Recognition of a Tobe domain protein by a designed nanobody

The target was a Tobe domain protein from Bacteroidota, possibly a single domain of a longer chain.

Target sequence: MNKVEGKIKTIQVQAKLSLLTVEVDTILIEVVVIDTPETSTYLKVGCPIQLMFKEIEVIIGKGNERSNSLENKINGTLKSIQHGDLFSKIIVATAIGELTSIISFHMAIELELKPEDKIMAMIKSTDIMLSA

Starting nanobody (VHH): QVKLQESGGGLVQPGESLTLSCAVSVRISSFKLVGWYRQAPGKQREMVASIYRDGYTYYLDSVKGRFTVSRDNTKNTVKLQMNSLKPEDTAIYYCNAYWVRSGDLYKYWGQGTQVTVSS

The site on the target comprised a strand (I81 to H83), a helix (F105, H106 and A108 to E110) and adjoining loops (G84, D85 and E112 to P115). Residues are numbered sequentially along each chain, without an antibody scheme. All structures and effects on binding were computed, and none has been tested by experiment. Each trial began from the best design so far, called the parent.

1. L33K+D54M+L105F altered all three binder CDRs. L33 had rested on target I109, D54 had paired with target K114 while lying near E112, and L105 had touched target F105 and H106. Predicted affinity fell sharply, and the starting design remained the parent. No reliable pose emerged. Placing a charge against nonpolar I109 may have been costly, but the three effects could not be separated.

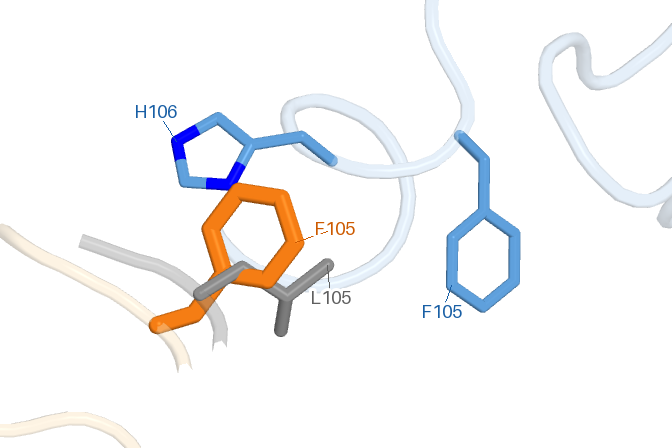
Binder L105F, laid onto the parent's pose beside target F105 and H106, with the old side chain gray, the new one orange and target residues blue. Dashes in these pictures mark polar contacts in a single prediction; the text counts only contacts that most of the models share.

2. K107R replaced a binder CDR3 lysine that had formed a salt bridge with target D85 and a hydrogen bond to its backbone. The replacement strengthened predicted binding and was carried forward. Arginine kept the hydrogen bond, gave up the salt bridge and lay against target F105. Its broad, flat guanidinium group probably suited a position between a polar backbone and an aromatic ring.

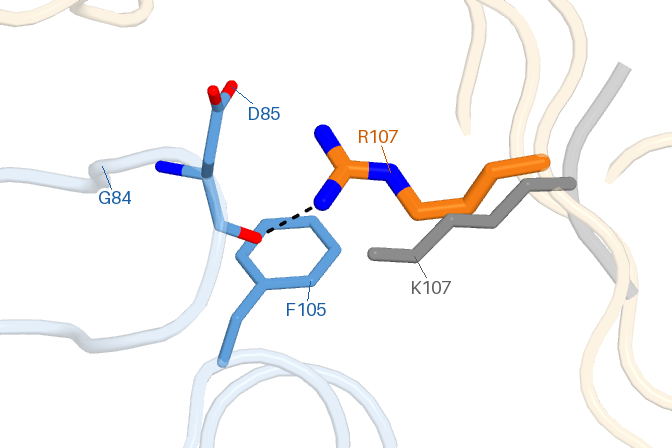
Binder K107R beside target G84, D85 and F105.

3. Y58L removed a binder CDR2 tyrosine that had touched target I81 and H83 and hydrogen-bonded to the I81 backbone. With Y58L, the binder was predicted to hold the target less firmly, so tyrosine stayed. Leucine reached target I81 and P115, and contacts shifted elsewhere, with binder Y52 leaving target I109 for L113 and K114. These gains apparently did not repay the loss of the hydrogen bond and the H83 contact.

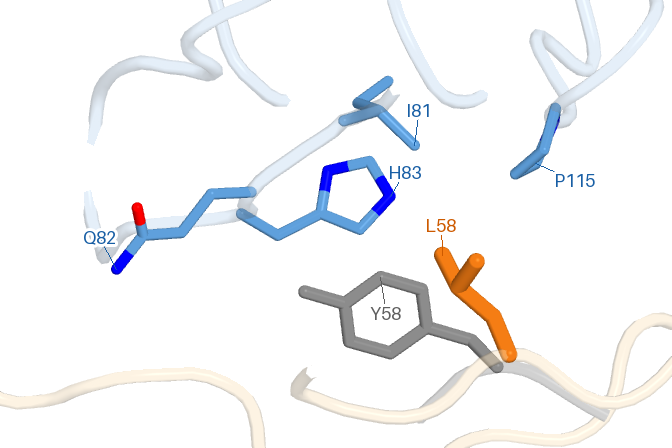
Binder Y58L with target I81, Q82, H83 and P115.

4. D54K reversed the charge of a binder CDR2 residue that, in this parent, sat near the likewise negative target E112 and had no salt bridge. Computed affinity improved, and the variant became the parent. The lysine formed a salt bridge with E112, so the likely benefit was the exchange of a repulsion for an attraction.

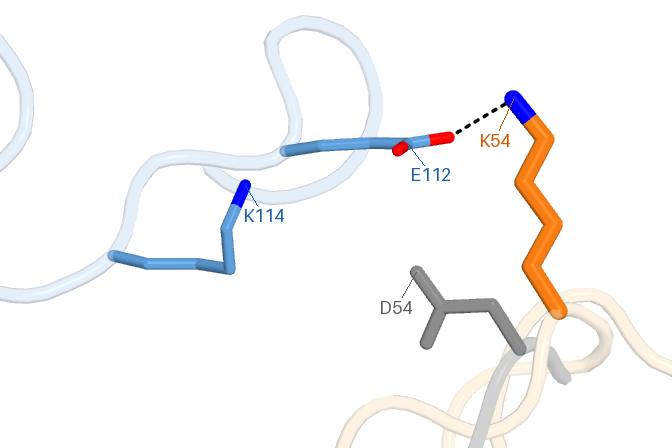
Binder D54K near target E112 and K114.

5. K32R+K54Y+Y98D changed a residue in each binder CDR. K32 and K54 had both paired with target E112, and K32 had also touched I109. Y98 had spanned target F105, H106 and I109 and hydrogen-bonded to E110. The combination greatly weakened predicted binding and was dropped. Without a dependable pose, the cause was uncertain, although tyrosine could not preserve the K54 salt bridge, and D98 would have put a small acid near target E110 in place of a broad ring.

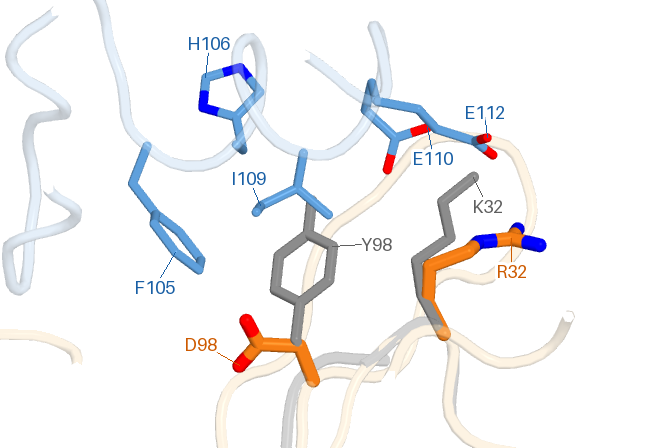
Binder K32R+Y98D, laid onto the parent's pose, with target F105, H106, I109, E110 and E112.

6. R107K restored lysine in binder CDR3, where arginine had bonded to the backbone of target D85 and leaned on target F105. With R107K, the modelled binder held the target less firmly, and arginine was retained. Lysine kept the hydrogen bond but lost the aromatic contact, and binder Y98 parted from target I109. Although binder E46 and L105 gained contacts with target Q82 and F105, respectively, the result supported the reading of trial 2.

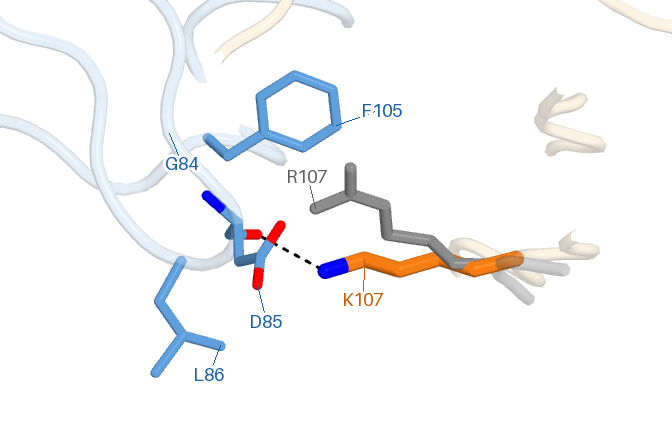
Binder R107K beside target G84, D85, L86 and F105.

7. Y52V+L105F+R107D affected binder CDR2 and CDR3. Y52 had touched target I109, L105 had met target H106, and R107 had engaged target D85 and F105. Expected affinity dropped steeply, and the parent stood. The variant could not be placed with confidence. An aspartate facing target D85 may have been repelled, and valine offered I109 less surface, but neither effect was isolated.

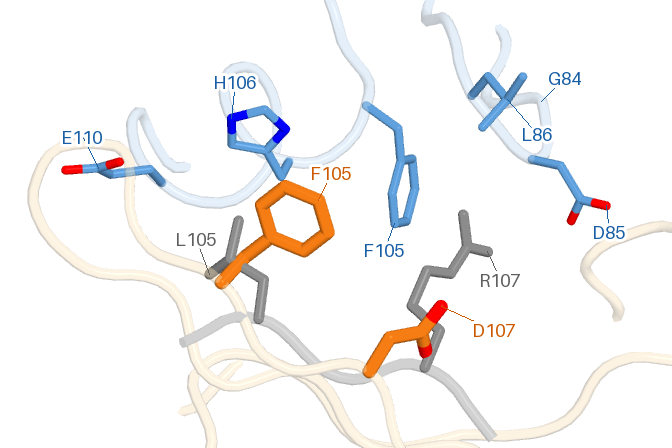
Binder L105F+R107D among target D85, F105, H106 and E110.

8. Y58S put a small polar side chain in binder CDR2, where tyrosine had lain against target I81 and H83 and bonded to the I81 backbone. It severely weakened computed binding and was not kept. No convincing pose was found. Serine retained a hydroxyl, but presumably lacked both the reach to deliver it and the surface to cover the strand.

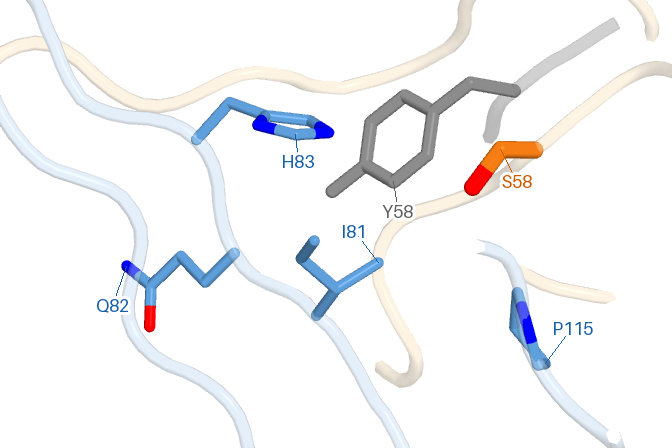
Binder Y58S with target I81, Q82, H83 and P115.

9. Y56K replaced the binder CDR2 tyrosine that had rested against target K114. With Y56K, the binder was expected to hold the target less firmly, and the parent was unchanged. The new lysine lay close to K114, suggesting that a favorable ring contact had given way to repulsion. Positive charge had suited binder position 54, but there it faced a glutamate.

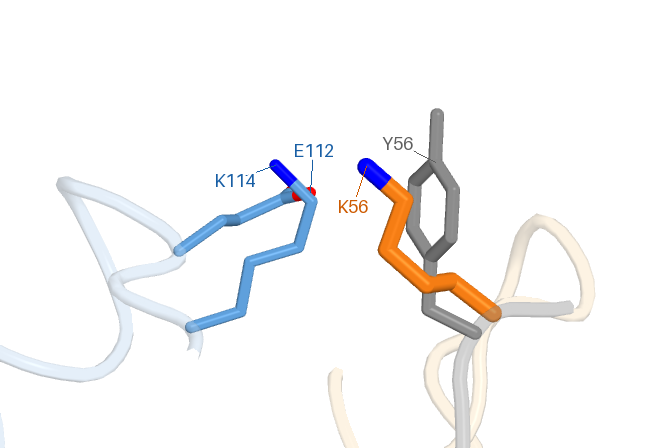
Binder Y56K near target E112 and K114.

10. L33V+Y56D+Y58V shortened three side chains in binder CDR1 and CDR2. L33 had touched target I109, Y56 target K114, and Y58 target I81 and H83. Predicted affinity was much lower, and the set was discarded. V33 and D56 kept their partners, though D56 formed no salt bridge, while V58 met target I81 and K114 without the backbone hydrogen bond. Binder K32 switched from target E112 to E110, and framework Y37 and R45 lost target G84 and D85. Removing Y58 probably contributed, given trials 3 and 8.

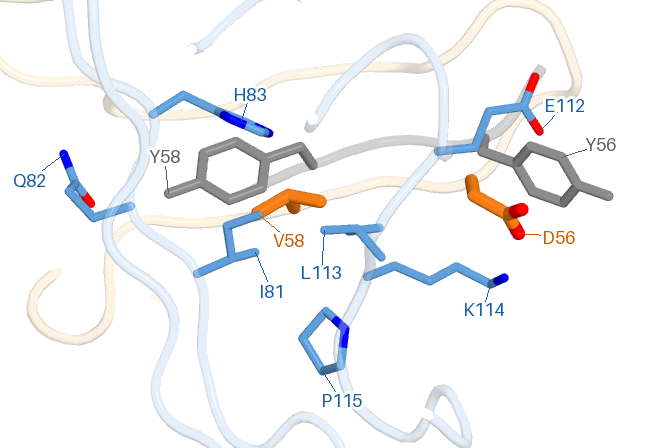
Binder Y56D+Y58V with target I81 to H83 and E112 to P115.

11. V34L+V100S+L105F combined one replacement in binder CDR1 with two in CDR3. V34 had made no lasting target contact, V100 had only grazed target E110, and L105 had touched target H106. Together they strengthened predicted binding, and all three were carried forward. S100 hydrogen-bonded to E110, binder F105 lay against H106, and L34 stayed out of steady contact. Binder K32 also gained contact with E110. A polar partner for that glutamate was a plausible benefit, but no single replacement could be credited. The result did show that L105F, also present in trials 1 and 7, could be accommodated.

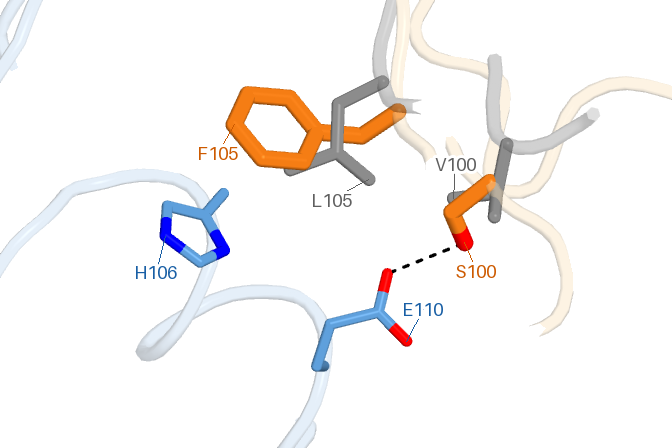
Binder V100S+L105F beside target H106 and E110.

12. Y58F removed only the hydroxyl from the binder tyrosine that had bonded to the target I81 backbone and touched I81 and H83. With Y58F, the binder was predicted to hold the target far less firmly, so tyrosine remained. Phenylalanine still touched I81 but lost the hydrogen bond and H83, and binder K32 no longer nestled against target I109, E110 and E112. The hydroxyl therefore seemed to help seat the whole binder, which a ring alone could not do.

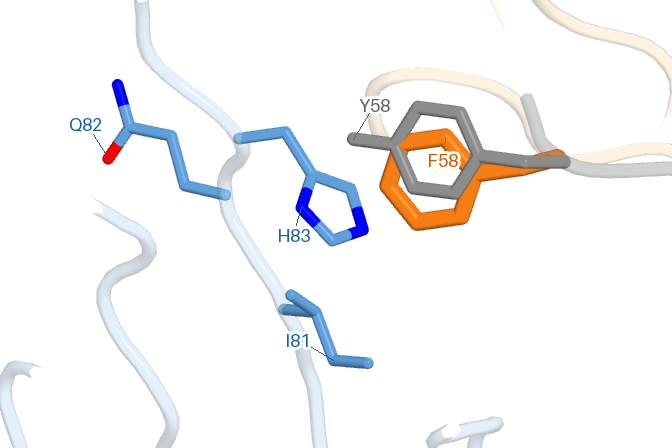
Binder Y58F with target I81, Q82 and H83.

13. Y58S was tried again in the newer parent, whose tyrosine made the same contacts with target I81 and H83. The replacement greatly weakened modelled binding and was set aside. Serine had no persistent partner, and binder K32 lost target I109 and E112, including the salt bridge. The replacements of trial 11 had evidently not made the tyrosine dispensable.

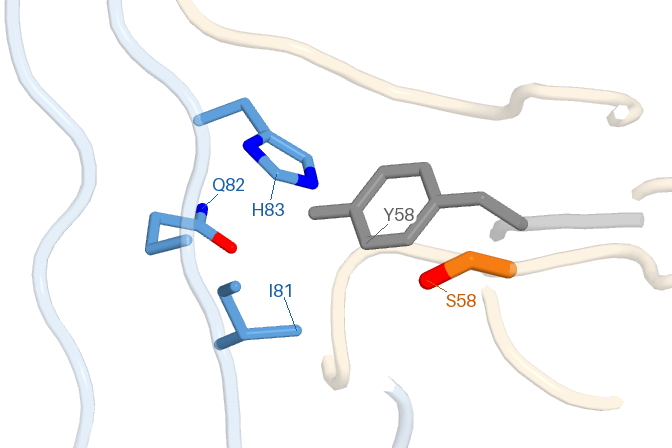
Binder Y58S with target I81, Q82 and H83.

14. K32Q+Y52R+Y56F altered binder CDR1 and CDR2. K32 had touched target I109, E110 and E112, forming a salt bridge with the last. Y52 had covered target I109 and E112, and Y56 had met target K114. Computed affinity declined, and the parent was kept. Q32 made no steady contact, R52 touched I109 and bonded to its backbone, and F56 stayed against K114. Loss of the lysine's contacts was a likely cost, though it was not tested alone.

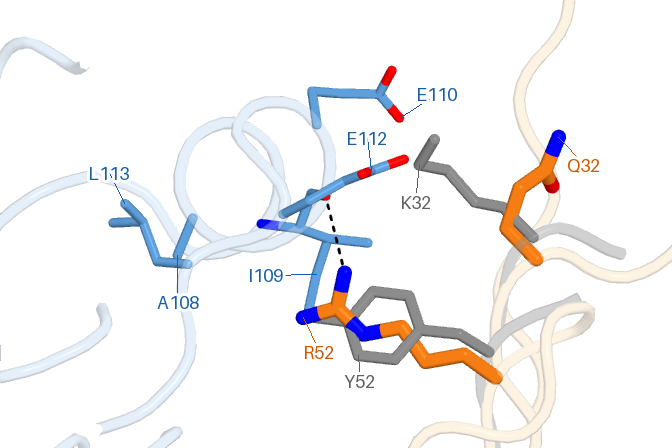
Binder K32Q+Y52R among target A108, I109, E110, E112 and L113.

15. Y52G deleted the binder CDR2 side chain that had covered target I109 and E112. This weakened predicted binding by a large margin, and the parent stood. Glycine did not engage the target, and binder K32 lost target E110 and E112, salt bridge included. The ring probably both supplied contact surface and helped position K32, and glycine may also have loosened the loop.

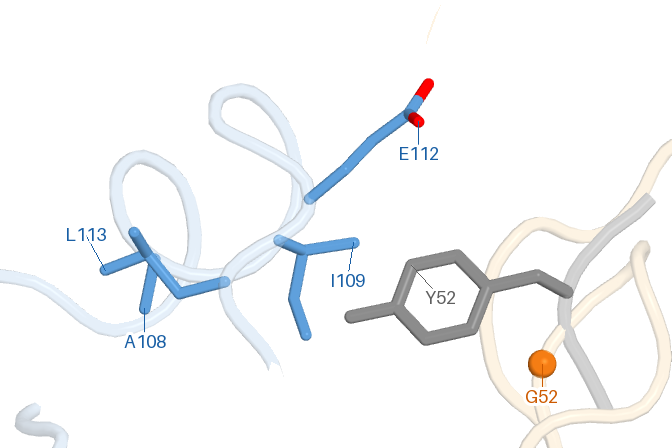
Binder Y52G beside target A108, I109, E112 and L113.

The best design overall came from trial 11 and carried V34L+D54K+V100S+L105F+K107R. Its predicted binding was far better than that of the starting nanobody, and its interface was modelled with moderate confidence.

Final sequence: QVKLQESGGGLVQPGESLTLSCAVSVRISSFKLLGWYRQAPGKQREMVASIYRKGYTYYLDSVKGRFTVSRDNTKNTVKLQMNSLKPEDTAIYYCNAYWSRSGDFYRYWGQGTQVTVSS

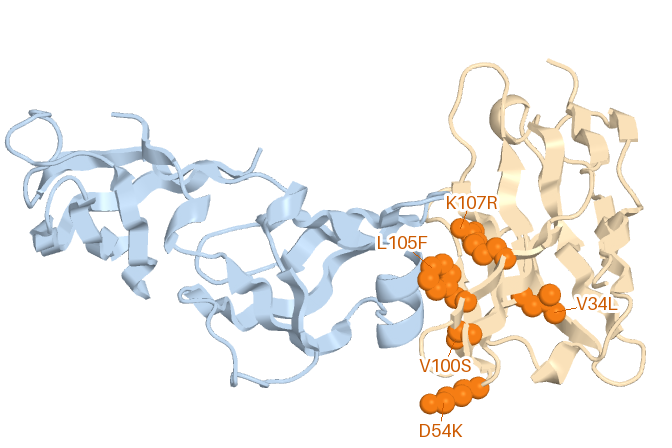
The whole final complex, with the target pale blue, the binder pale orange and the side chains that differ from the start as orange spheres.

Along the target strand, the predictions favored tyrosine at binder position 58, where leucine, phenylalanine and serine all fell short, apparently because both ring and hydroxyl were needed. The binder framework added untested contacts: M47 paired backbones with target H83, Y37 bonded to G84, and R45 formed a salt bridge with D85. Over the target helix and the following loop, the best model placed large aromatic or nonpolar side chains at binder positions 33, 52, 56, 98 and 105, with single replacements supporting Y52 and Y56.

Around the target's acids, the predictions favored binder lysines at 32 and 54 facing E112, and arginine over lysine at 107, between target D85 and F105. Serine at 100 appeared to suit target E110, although positions 32 and 100 were varied only in combinations. The predictions argued against losing Y58, stripping the side chain from position 52, and bringing like charges together, whether an acid at 54 beside target E112 or a lysine at 56 beside target K114.